# Substitutions in an antibody Fv directed at a SUKH-3 immunity protein

The target was the SUKH-3 immunity protein of an Actinoplanes toxin-antitoxin system: MSRHRNWDFAEQLLKVMFPGSTGLTIGGLAPTPHDIWRPFDIEEREDDEVLADLMAECSHLTGPVVVVNDASYTLEYGPHFVDAGRLQEFAESFAADFGSAFISGSMLFVAPATGDIVAADDENLIAHIKGRPAFTLSPHYVEVLDSGPGGPHS

The starting antibody Fv had these VH and VL chains: VH: QVQLQQSGPGLVKPSQTLSLTCGISGDSITNENLIWNWLRQSPSRGLEWLGRTYYNDRWRNDYAVSMKSRITINPDTSRNQFSLQLNSVTPEDTAVYYCARASAVFFFSGHNYFDVWGRGTLVTVSS VL: QSVLTQPPSASGTPGQRVTISCSGSSSKSSRYYINWYQQVPGKPPKLLIYYNNPRASGVSDRFSGSKSGTSASLAISGLQSEDEADYYCEASSGSRRFGVFGGGTKLTVL

Folding the sequences together gives this model.
Amino acid sequence: MSRHRNWDFAEQLLKVMFPGSTGLTIGGLAPTPHDIWRPFDIEEREDDEVLADLMAECSHLTGPVVVVNDASYTLEYGPHFVDAGRLQEFAESFAADFGSAFISGSMLFVAPATGDIVAADDENLIAHIKGRPAFTLSPHYVEVLDSGPGGPHS
Amino acid sequence: QVQLQQSGPGLVKPSQTLSLTCGISGDSITNENLIWNWLRQSPSRGLEWLGRTYYNDRWRNDYAVSMKSRITINPDTSRNQFSLQLNSVTPEDTAVYYCARASAVFFFSGHNYFDVWGRGTLVTVSS
Amino acid sequence: QSVLTQPPSASGTPGQRVTISCSGSSSKSSRYYINWYQQVPGKPPKLLIYYNNPRASGVSDRFSGSKSGTSASLAISGLQSEDEADYYCEASSGSRRFGVFGGGTKLTVL
Repeated sequence: MSRHRNWDFAEQLLKVMFPGSTGLTIGGLAPTPHDIWRPFDIEEREDDEVLADLMAECSHLTGPVVVVNDASYTLEYGPHFVDAGRLQEFAESFAADFGSAFISGSMLFVAPATGDIVAADDENLIAHIKGRPAFTLSPHYVEVLDSGPGGPHS
Repeated sequence: QVQLQQSGPGLVKPSQTLSLTCGISGDSITNENLIWNWLRQSPSRGLEWLGRTYYNDRWRNDYAVSMKSRITINPDTSRNQFSLQLNSVTPEDTAVYYCARASAVFFFSGHNYFDVWGRGTLVTVSS
Repeated sequence: QSVLTQPPSASGTPGQRVTISCSGSSSKSSRYYINWYQQVPGKPPKLLIYYNNPRASGVSDRFSGSKSGTSASLAISGLQSEDEADYYCEASSGSRRFGVFGGGTKLTVL
């Protein structure tokens, strides 16, 4: 099927943050040096342990956050728009709201207002990445943030 | 539509190298949304994933841990095909070998499924 | 021991609904997506279901997939003689790239 409407918005945002990017992926944002990637055990730990540490990794994020996990693709929900202060609440309710685990092999958290990115690779790696801040607030962007996770009518 | 055409010998002697080739029609081996795999199937082991090759910024290979010491998978972009070489074969390597295409998720190459399969090649390892 | 356990056989009569299970042994199986394949004797596997639920192109709506926690199921409604085949589940192994298959279930249509 066609892409979720939030992909088009997220791609426009990405072009401001990373001119020349090819997608909202680790590889599409630009090659990153190996030394910014460090171990982050996802596979051997339970979801609540991983989530606690992941939220600590995201503690510097502010404002609206674009969240991508495996369900964004596999269940076609697209990217989620969540205020940084509600990230933990969003993650804890995700399974009940969407029917899949929030913690996945690949997760991306993008804060356009500051250009901050947290990326968790499916090889048990994590990195903090910096892009250009995106400063445009559109009514669509604000409305999507207020609706929380891509619910039945987003 | 996409088709995978397998070729290679069906009989290999113990200690020799098993070599198979998979030709791709209807798609490009360099398509970054696709992953090119080898699998095999035998009565004793069932379906086994052996390894894969794909292009994402550069050529990448992943091999099953049990096979790493003996396996090589090489792309050939000029012929739009990829090969399997399995060294030092024994009778336990007797199986039907399949090449298969997997679709990669746009953002990450993690989750996939094998949506196109070759017809299979029975390879018997026997003196 | 296999990460994915399937019953070795299943059976039904034409018109019945049959369910084939696929169980993971790890609590982390809730993170994985299950694909299902049909294999008619003498042919390669054919994709039926991917990512737990969606049907592959051209697959009858008599086939449906589901997953709850660590357990997944393939259901076949309105059973037909051509459904007699082997059925395999496979875990999508995004973080580890293992390609883990179940042992297969031989479905007999009586």

The site included an acidic stretch of the target from Glu43 to Asp47, a helical patch bearing Asp70, Tyr73, Thr74 and Leu75, and nearby loops. CDR-L1 lay against the acidic stretch and shared the helical patch with CDR-H3 and CDR-L2.

All structures and binding effects described here were computed, and none was measured. Residues are numbered sequentially along each chain. Antibody residues are marked VH or VL, and all others belong to the target. Each mutant was made from and compared with the working design, the best one up to that point.

## Mutant 1: VL p.Lys28Met

Predicted affinity decreased with VL p.Lys28Met. In CDR-L1, the lysine had rested against target Glu43, Glu44 and Arg45 and formed a salt bridge with Glu46. Methionine offers a long side chain without the charge, and may have been too hydrophobic for this polar surface. The mutant could not be placed reliably on the target, so its contacts were unknown.

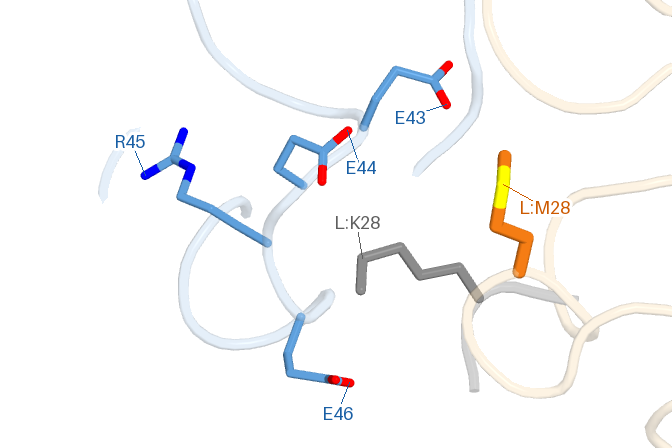
VL p.Lys28Met beside target Glu43 to Glu46, with the old side chain in gray, the new one in orange and target residues in blue. Here and below, any dashes link polar atoms that lie close in one sampled model; the description keeps to bonds found in a majority of the models.

## Mutant 2: VL p.Arg31Phe

VL p.Arg31Phe was predicted to destabilize the complex severely. This CDR-L1 arginine had made a salt bridge with target Asp47 and hydrogen bonds to the backbone of Ile42 and Arg45. No dependable pose emerged, but a phenyl ring can supply neither interaction, which probably accounted for the loss.

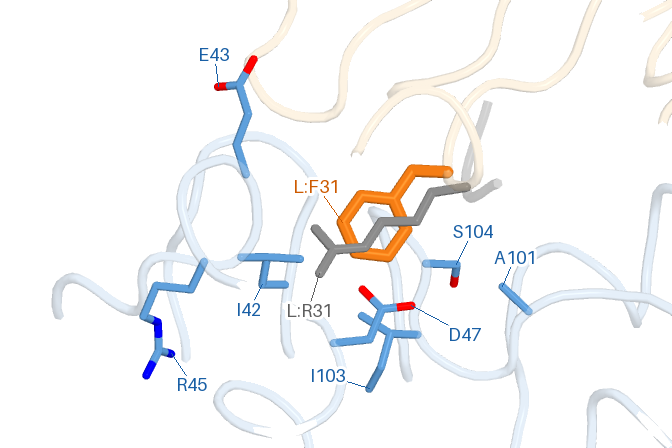
VL p.Arg31Phe among target residues including Ile42, Arg45 and Asp47.

## Mutant 3: VL p.Tyr33Thr

VL p.Tyr33Thr gave a poorer predicted binder. The tyrosine had reached from CDR-L1 to the helical patch, hydrogen bonding to target Thr74 and lying against Thr74 and Leu75. Threonine also has a hydroxyl, but holds it much nearer the backbone and lacks the ring. Insufficient reach was a plausible cause, although the mutant's position remained uncertain.

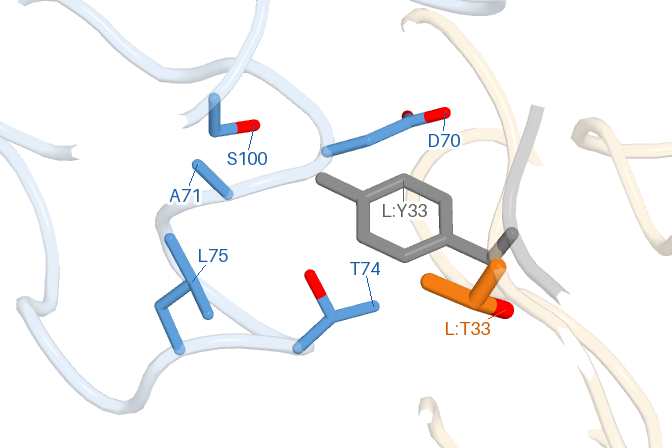
VL p.Tyr33Thr near target Asp70, Thr74 and Leu75.

## Mutant 4: VL p.Arg31Lys

The substitution VL p.Arg31Lys was expected to hurt binding. Lysine kept the positive charge that had paired with target Asp47, though its own contacts could not be established. Arginine's flat guanidinium group donates hydrogen bonds across a wider span than lysine's amine, so it may have been better able to engage Asp47 and the target backbone together.

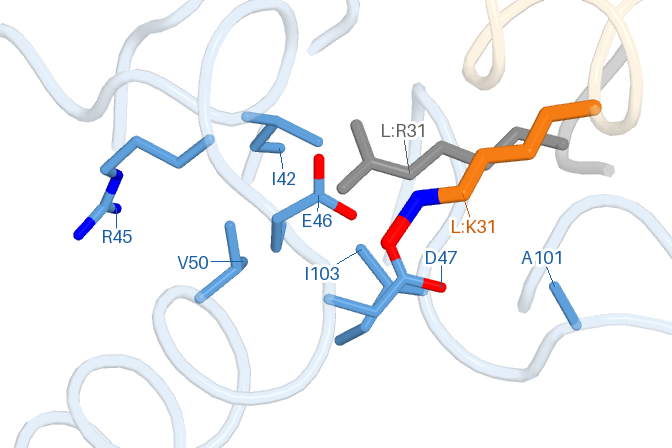
VL p.Arg31Lys with target Ile42, Arg45, Glu46 and Asp47.

## Mutant 5: VL p.Arg31Tyr

With VL p.Arg31Tyr, predicted affinity decreased sharply. No trustworthy arrangement of the complex was found. Tyrosine can donate a hydrogen bond but cannot replace the salt bridge to target Asp47. Both aromatic residues fared worse than lysine, suggesting that charge mattered here. The starting Fv remained the working design.

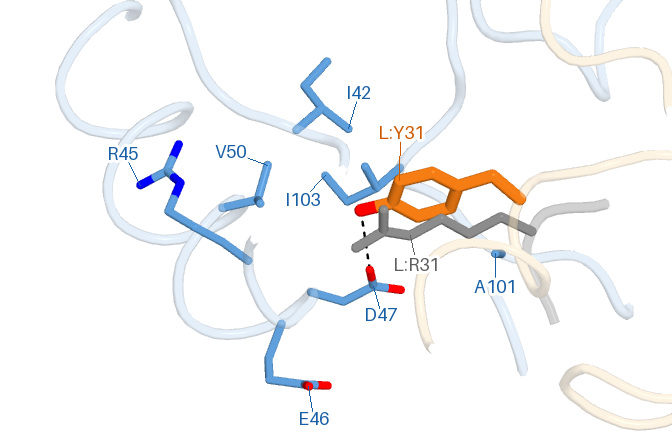
VL p.Arg31Tyr near target Arg45, Asp47 and Val50.

## Mutant 6: VH p.Phe106Ser / VL p.Arg97Lys

Predicted affinity increased with VH p.Phe106Ser / VL p.Arg97Lys, and both substitutions entered the working design. In CDR-H3, VH Phe106 had leaned on target Tyr73, whereas the serine made no persistent contact. In CDR-L3, VL Arg97 had lacked a regular partner on the target, and the lysine only grazed Glu43.

These contacts did not readily explain the gain, and neither substitution was tested alone. The ring at VH position 106 was evidently dispensable in this combination.

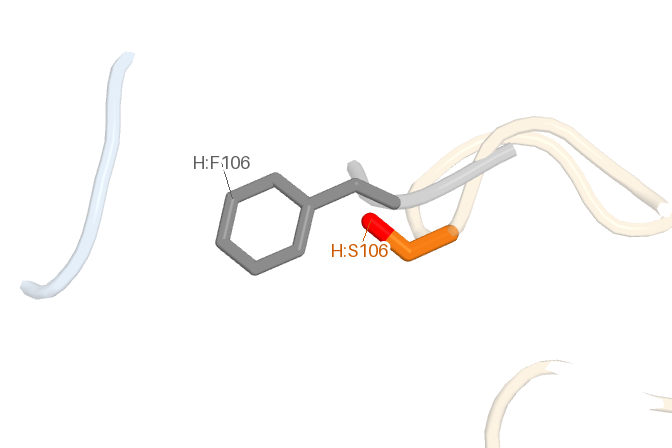
VH p.Phe106Ser, with the old binder superimposed on the new pose and no target residue near enough to draw.

## Mutant 7: VL p.Arg31Tyr

Introduced into the new working design, VL p.Arg31Tyr again produced a much poorer predicted binder. The arginine had still been bonded to target Asp47 and the backbone of Ile42 and Arg45, and the tyrosine mutant had no well-defined pose. The changes in CDR-H3 and CDR-L3 had apparently not relieved the dependence on this side chain.

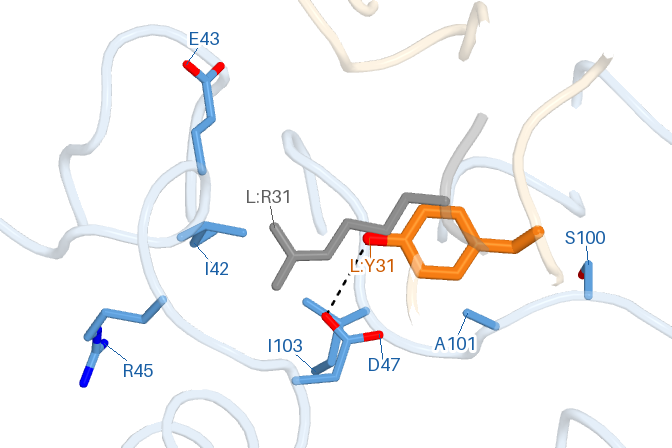
VL p.Arg31Tyr with target Ile42, Asp47, Ala101 and Ile103.

## Mutant 8: VL p.Lys28Gln / p.Tyr51Leu / p.Ser95Gly

Together, VL p.Lys28Gln / p.Tyr51Leu / p.Ser95Gly were predicted to destabilize the complex greatly. They removed the charge that had paired with target Glu46, the CDR-L2 ring that had rested on Thr74, and the CDR-L3 hydroxyl that had bonded to Glu43. Losses across all three VL loops may have added up, but without a reliable structure or the separate substitutions, their shares could not be assigned.

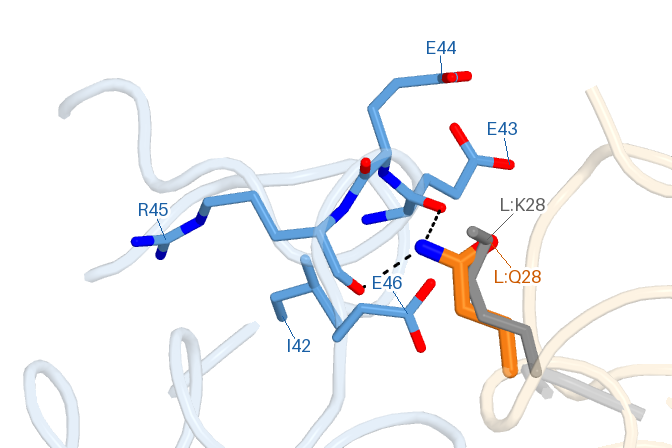
VL p.Lys28Gln alongside target Ile42 to Glu46.

## Mutant 9: VH p.His111Tyr / VL p.Arg31Met

VH p.His111Tyr / VL p.Arg31Met was expected to hurt binding badly. VH His111 in CDR-H3 had hydrogen bonded to target Asp70 and sat against Asp70 and Thr74, a space that might not suit the larger tyrosine. VL Met31 had no charge to offer target Asp47. The new contacts were unresolved, and since every earlier replacement of VL Arg31 had been unfavorable, the result said little about the histidine itself.

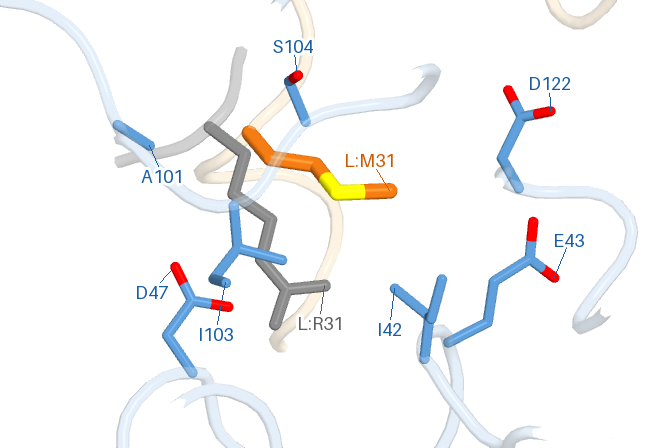
VL p.Arg31Met near target Ile42, Asp47 and Ile103.

## Mutant 10: VL p.Tyr33Ser

A large decrease in predicted affinity followed VL p.Tyr33Ser. The complex could not be modelled with confidence, but serine was presumably too small to cover target Thr74 and Leu75 as tyrosine had. As with threonine in mutant 3, a hydroxyl on a short side chain did not make up for the loss of the ring.

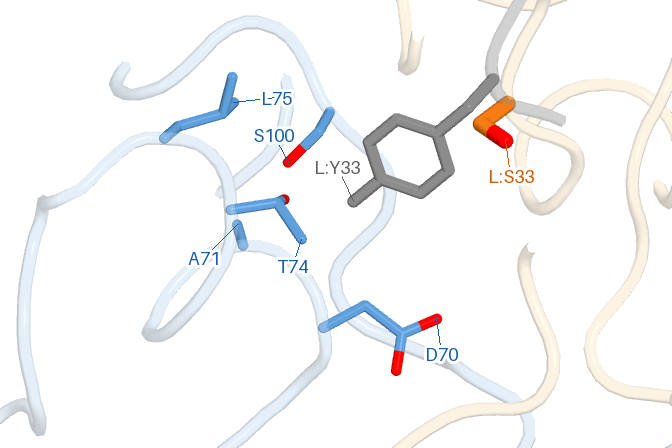
VL p.Tyr33Ser beside target Ala71, Thr74 and Leu75.

## Mutant 11: VH p.Phe107Tyr / VL p.Lys28Ser

VH p.Phe107Tyr / VL p.Lys28Ser left predicted affinity essentially unchanged and was not carried forward. VH Phe107 in CDR-H3 had contacted target Thr25 and Tyr73, while the tyrosine kept only Thr25. VL Ser28 lost the salt bridge to target Glu46 and merely brushed Glu43. Nearby, VL Arg31 gained packing against target Ile103.

The Glu46 salt bridge was therefore not indispensable. A small polar serine may have suited the acidic stretch better than methionine had, or the other changes may have offset a loss.

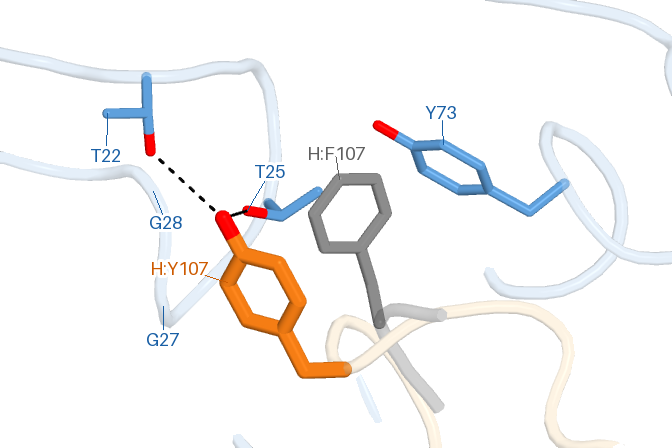
VH p.Phe107Tyr with target Thr25, Gly27, Gly28 and Tyr73.

## Mutant 12: VH p.Phe108Asn / VL p.Arg31Asn / VL p.Tyr33Ser

The mutant carrying VH p.Phe108Asn / VL p.Arg31Asn / VL p.Tyr33Ser was a far poorer predicted binder. It gave up a CDR-H3 ring that had touched target Ser106, along with the CDR-L1 side chains that had held Asp47 and Thr74, and no credible pose resulted. VL p.Tyr33Ser had been very costly alone, so the effects of the two asparagines could not be judged.

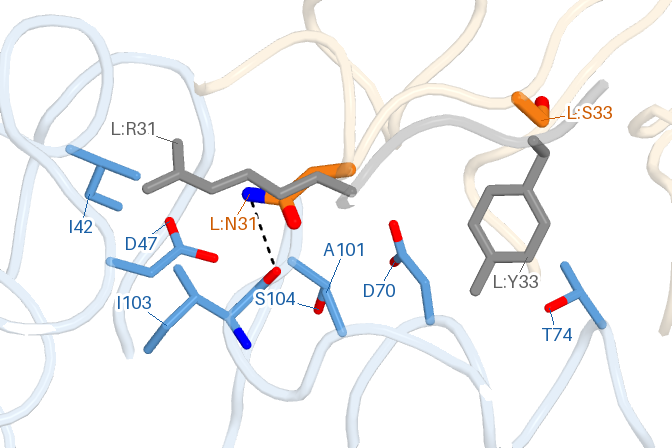
VL p.Arg31Asn / p.Tyr33Ser near target Ile42, Asp47, Asp70 and Thr74.

## Mutant 13: VH p.Phe107Asp

VH p.Phe107Asp was predicted to stabilize the complex and joined the working design. The phenylalanine had packed against target Thr25 and Tyr73, whereas aspartate made only a glancing contact with Thr25. Its neighbor VH Phe108, however, gained contacts with target Thr25, Val68 and Asn69. A smaller, polar residue may have let CDR-H3 settle differently, so that the benefit arose next to the substituted position.

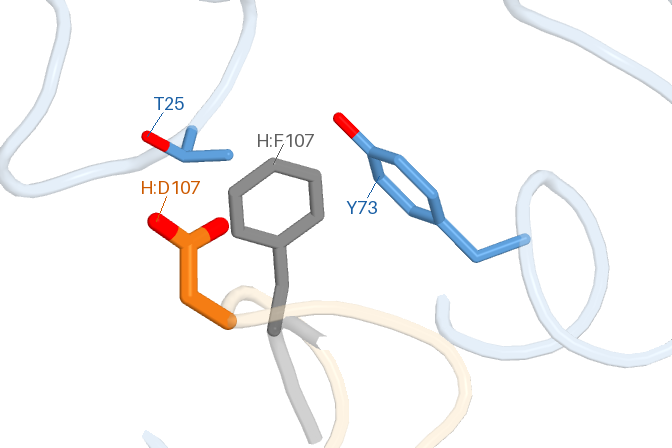
VH p.Phe107Asp beside target Thr25 and Tyr73.

## Mutant 14: VH p.Ser109Thr / VH p.Gly110Ser / VL p.Ser92Thr

VH p.Ser109Thr / VH p.Gly110Ser / VL p.Ser92Thr was expected to help binding, and all three substitutions were kept. VH Ser109 had hydrogen bonded to target Asp70, but the threonine made no lasting contact. VH position 110 only skimmed target Asp122 before and after, and VL position 92 in CDR-L3 had no consistent contact in either form.

The new interactions appeared elsewhere. VH Asp107 now hydrogen bonded to target Thr25 and the backbone of Gly28 and lay against Gly27, while VH Phe108 lost its contacts with Thr25, Val68 and Asn69. A carboxylate readily accepts hydrogen bonds from hydroxyls and backbone amides. The substitutions may have reshaped CDR-H3 to allow this, though none could be credited individually.

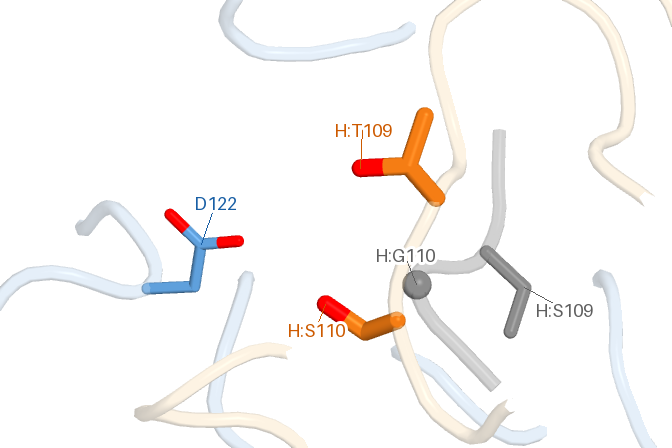
VH p.Ser109Thr / p.Gly110Ser near target Asp122, with the old binder overlaid on the new pose.

## Mutant 15: VL p.Gly94Asn

VL p.Gly94Asn decreased predicted affinity and was dropped. This CDR-L3 glycine had lain just within reach of target Asp70, Gly105 and Asp122, and asparagine made firmer contact with Gly105. The added side chain may have crowded the site or disfavored a backbone shape that glycine allowed.

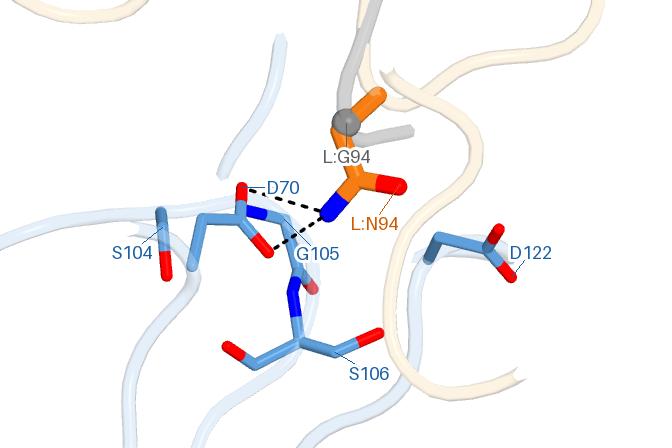
VL p.Gly94Asn with target Asp70, Gly105 and Asp122.

## Mutant 16: VH p.Asn31Gly / VL p.Ser93Tyr

VH p.Asn31Gly / VL p.Ser93Tyr made a poorer predicted binder, leaving the working design as it was. VH position 31 in CDR-H1 had no stable target contact with either residue. Unlike the serine it replaced, VL Tyr93 in CDR-L3 reached target Ser104 and Gly105. VL Ser95 also gained hydrogen bonds to target Asp122, and VL Arg31 met Ile103.

In exchange, VH Phe108 left target Thr74, and VL Ser30 lost its backbone hydrogen bond with target Ala101. These losses may have outweighed the gains, although the two substitutions were not separated.

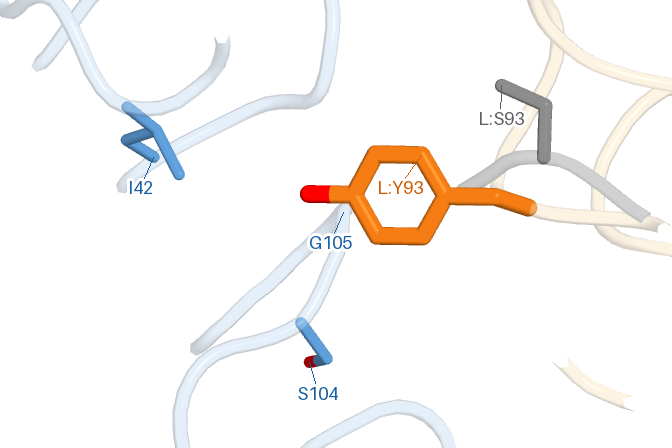
VL p.Ser93Tyr near target Ile42, Ser104 and Gly105.

## The resulting design

The best design overall was mutant 14: VH: QVQLQQSGPGLVKPSQTLSLTCGISGDSITNENLIWNWLRQSPSRGLEWLGRTYYNDRWRNDYAVSMKSRITINPDTSRNQFSLQLNSVTPEDTAVYYCARASAVSDFTSHNYFDVWGRGTLVTVSS VL: QSVLTQPPSASGTPGQRVTISCSGSSSKSSRYYINWYQQVPGKPPKLLIYYNNPRASGVSDRFSGSKSGTSASLAISGLQSEDEADYYCEATSGSRKFGVFGGGTKLTVL

It carried VH p.Phe106Ser / p.Phe107Asp / p.Ser109Thr / p.Gly110Ser and VL p.Ser92Thr / p.Arg97Lys. It was a far better predicted binder than the starting Fv, with moderate confidence in the modelled interface.

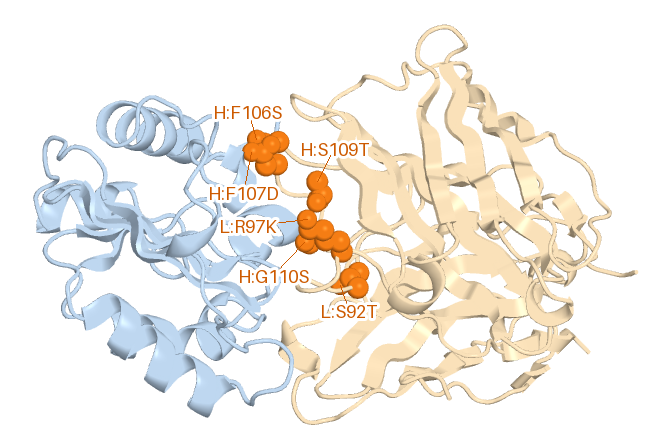
The final complex, with the target in pale blue, the binder in pale orange and side chains that differ from the start as orange spheres.

## What the predictions favored

At the acidic stretch, the predictions favored arginine at VL position 31, joining target Asp47 to the backbone of Ile42 and Arg45. VL Ser27 and VL Lys28 added polar contacts with target Glu46, though the lysine was replaceable in one combination. At the helical patch, they favored the long aromatic side chain of VL Tyr33 over target Thr74 and Leu75. VL Tyr51, VH Val105, VH Phe108 and VH His111 also covered this patch, but were never tested singly.

CDR-H3 offered room for change. Aspartate was preferred to phenylalanine at VH position 107, where it ultimately bonded to target Thr25 and Gly28, and serine was accommodated at VH position 106. The changes to avoid were replacing VL Arg31, even with lysine, shortening VL Tyr33, placing methionine at VL position 28, and adding bulk at VL Gly94 or, less certainly, VL Ser93.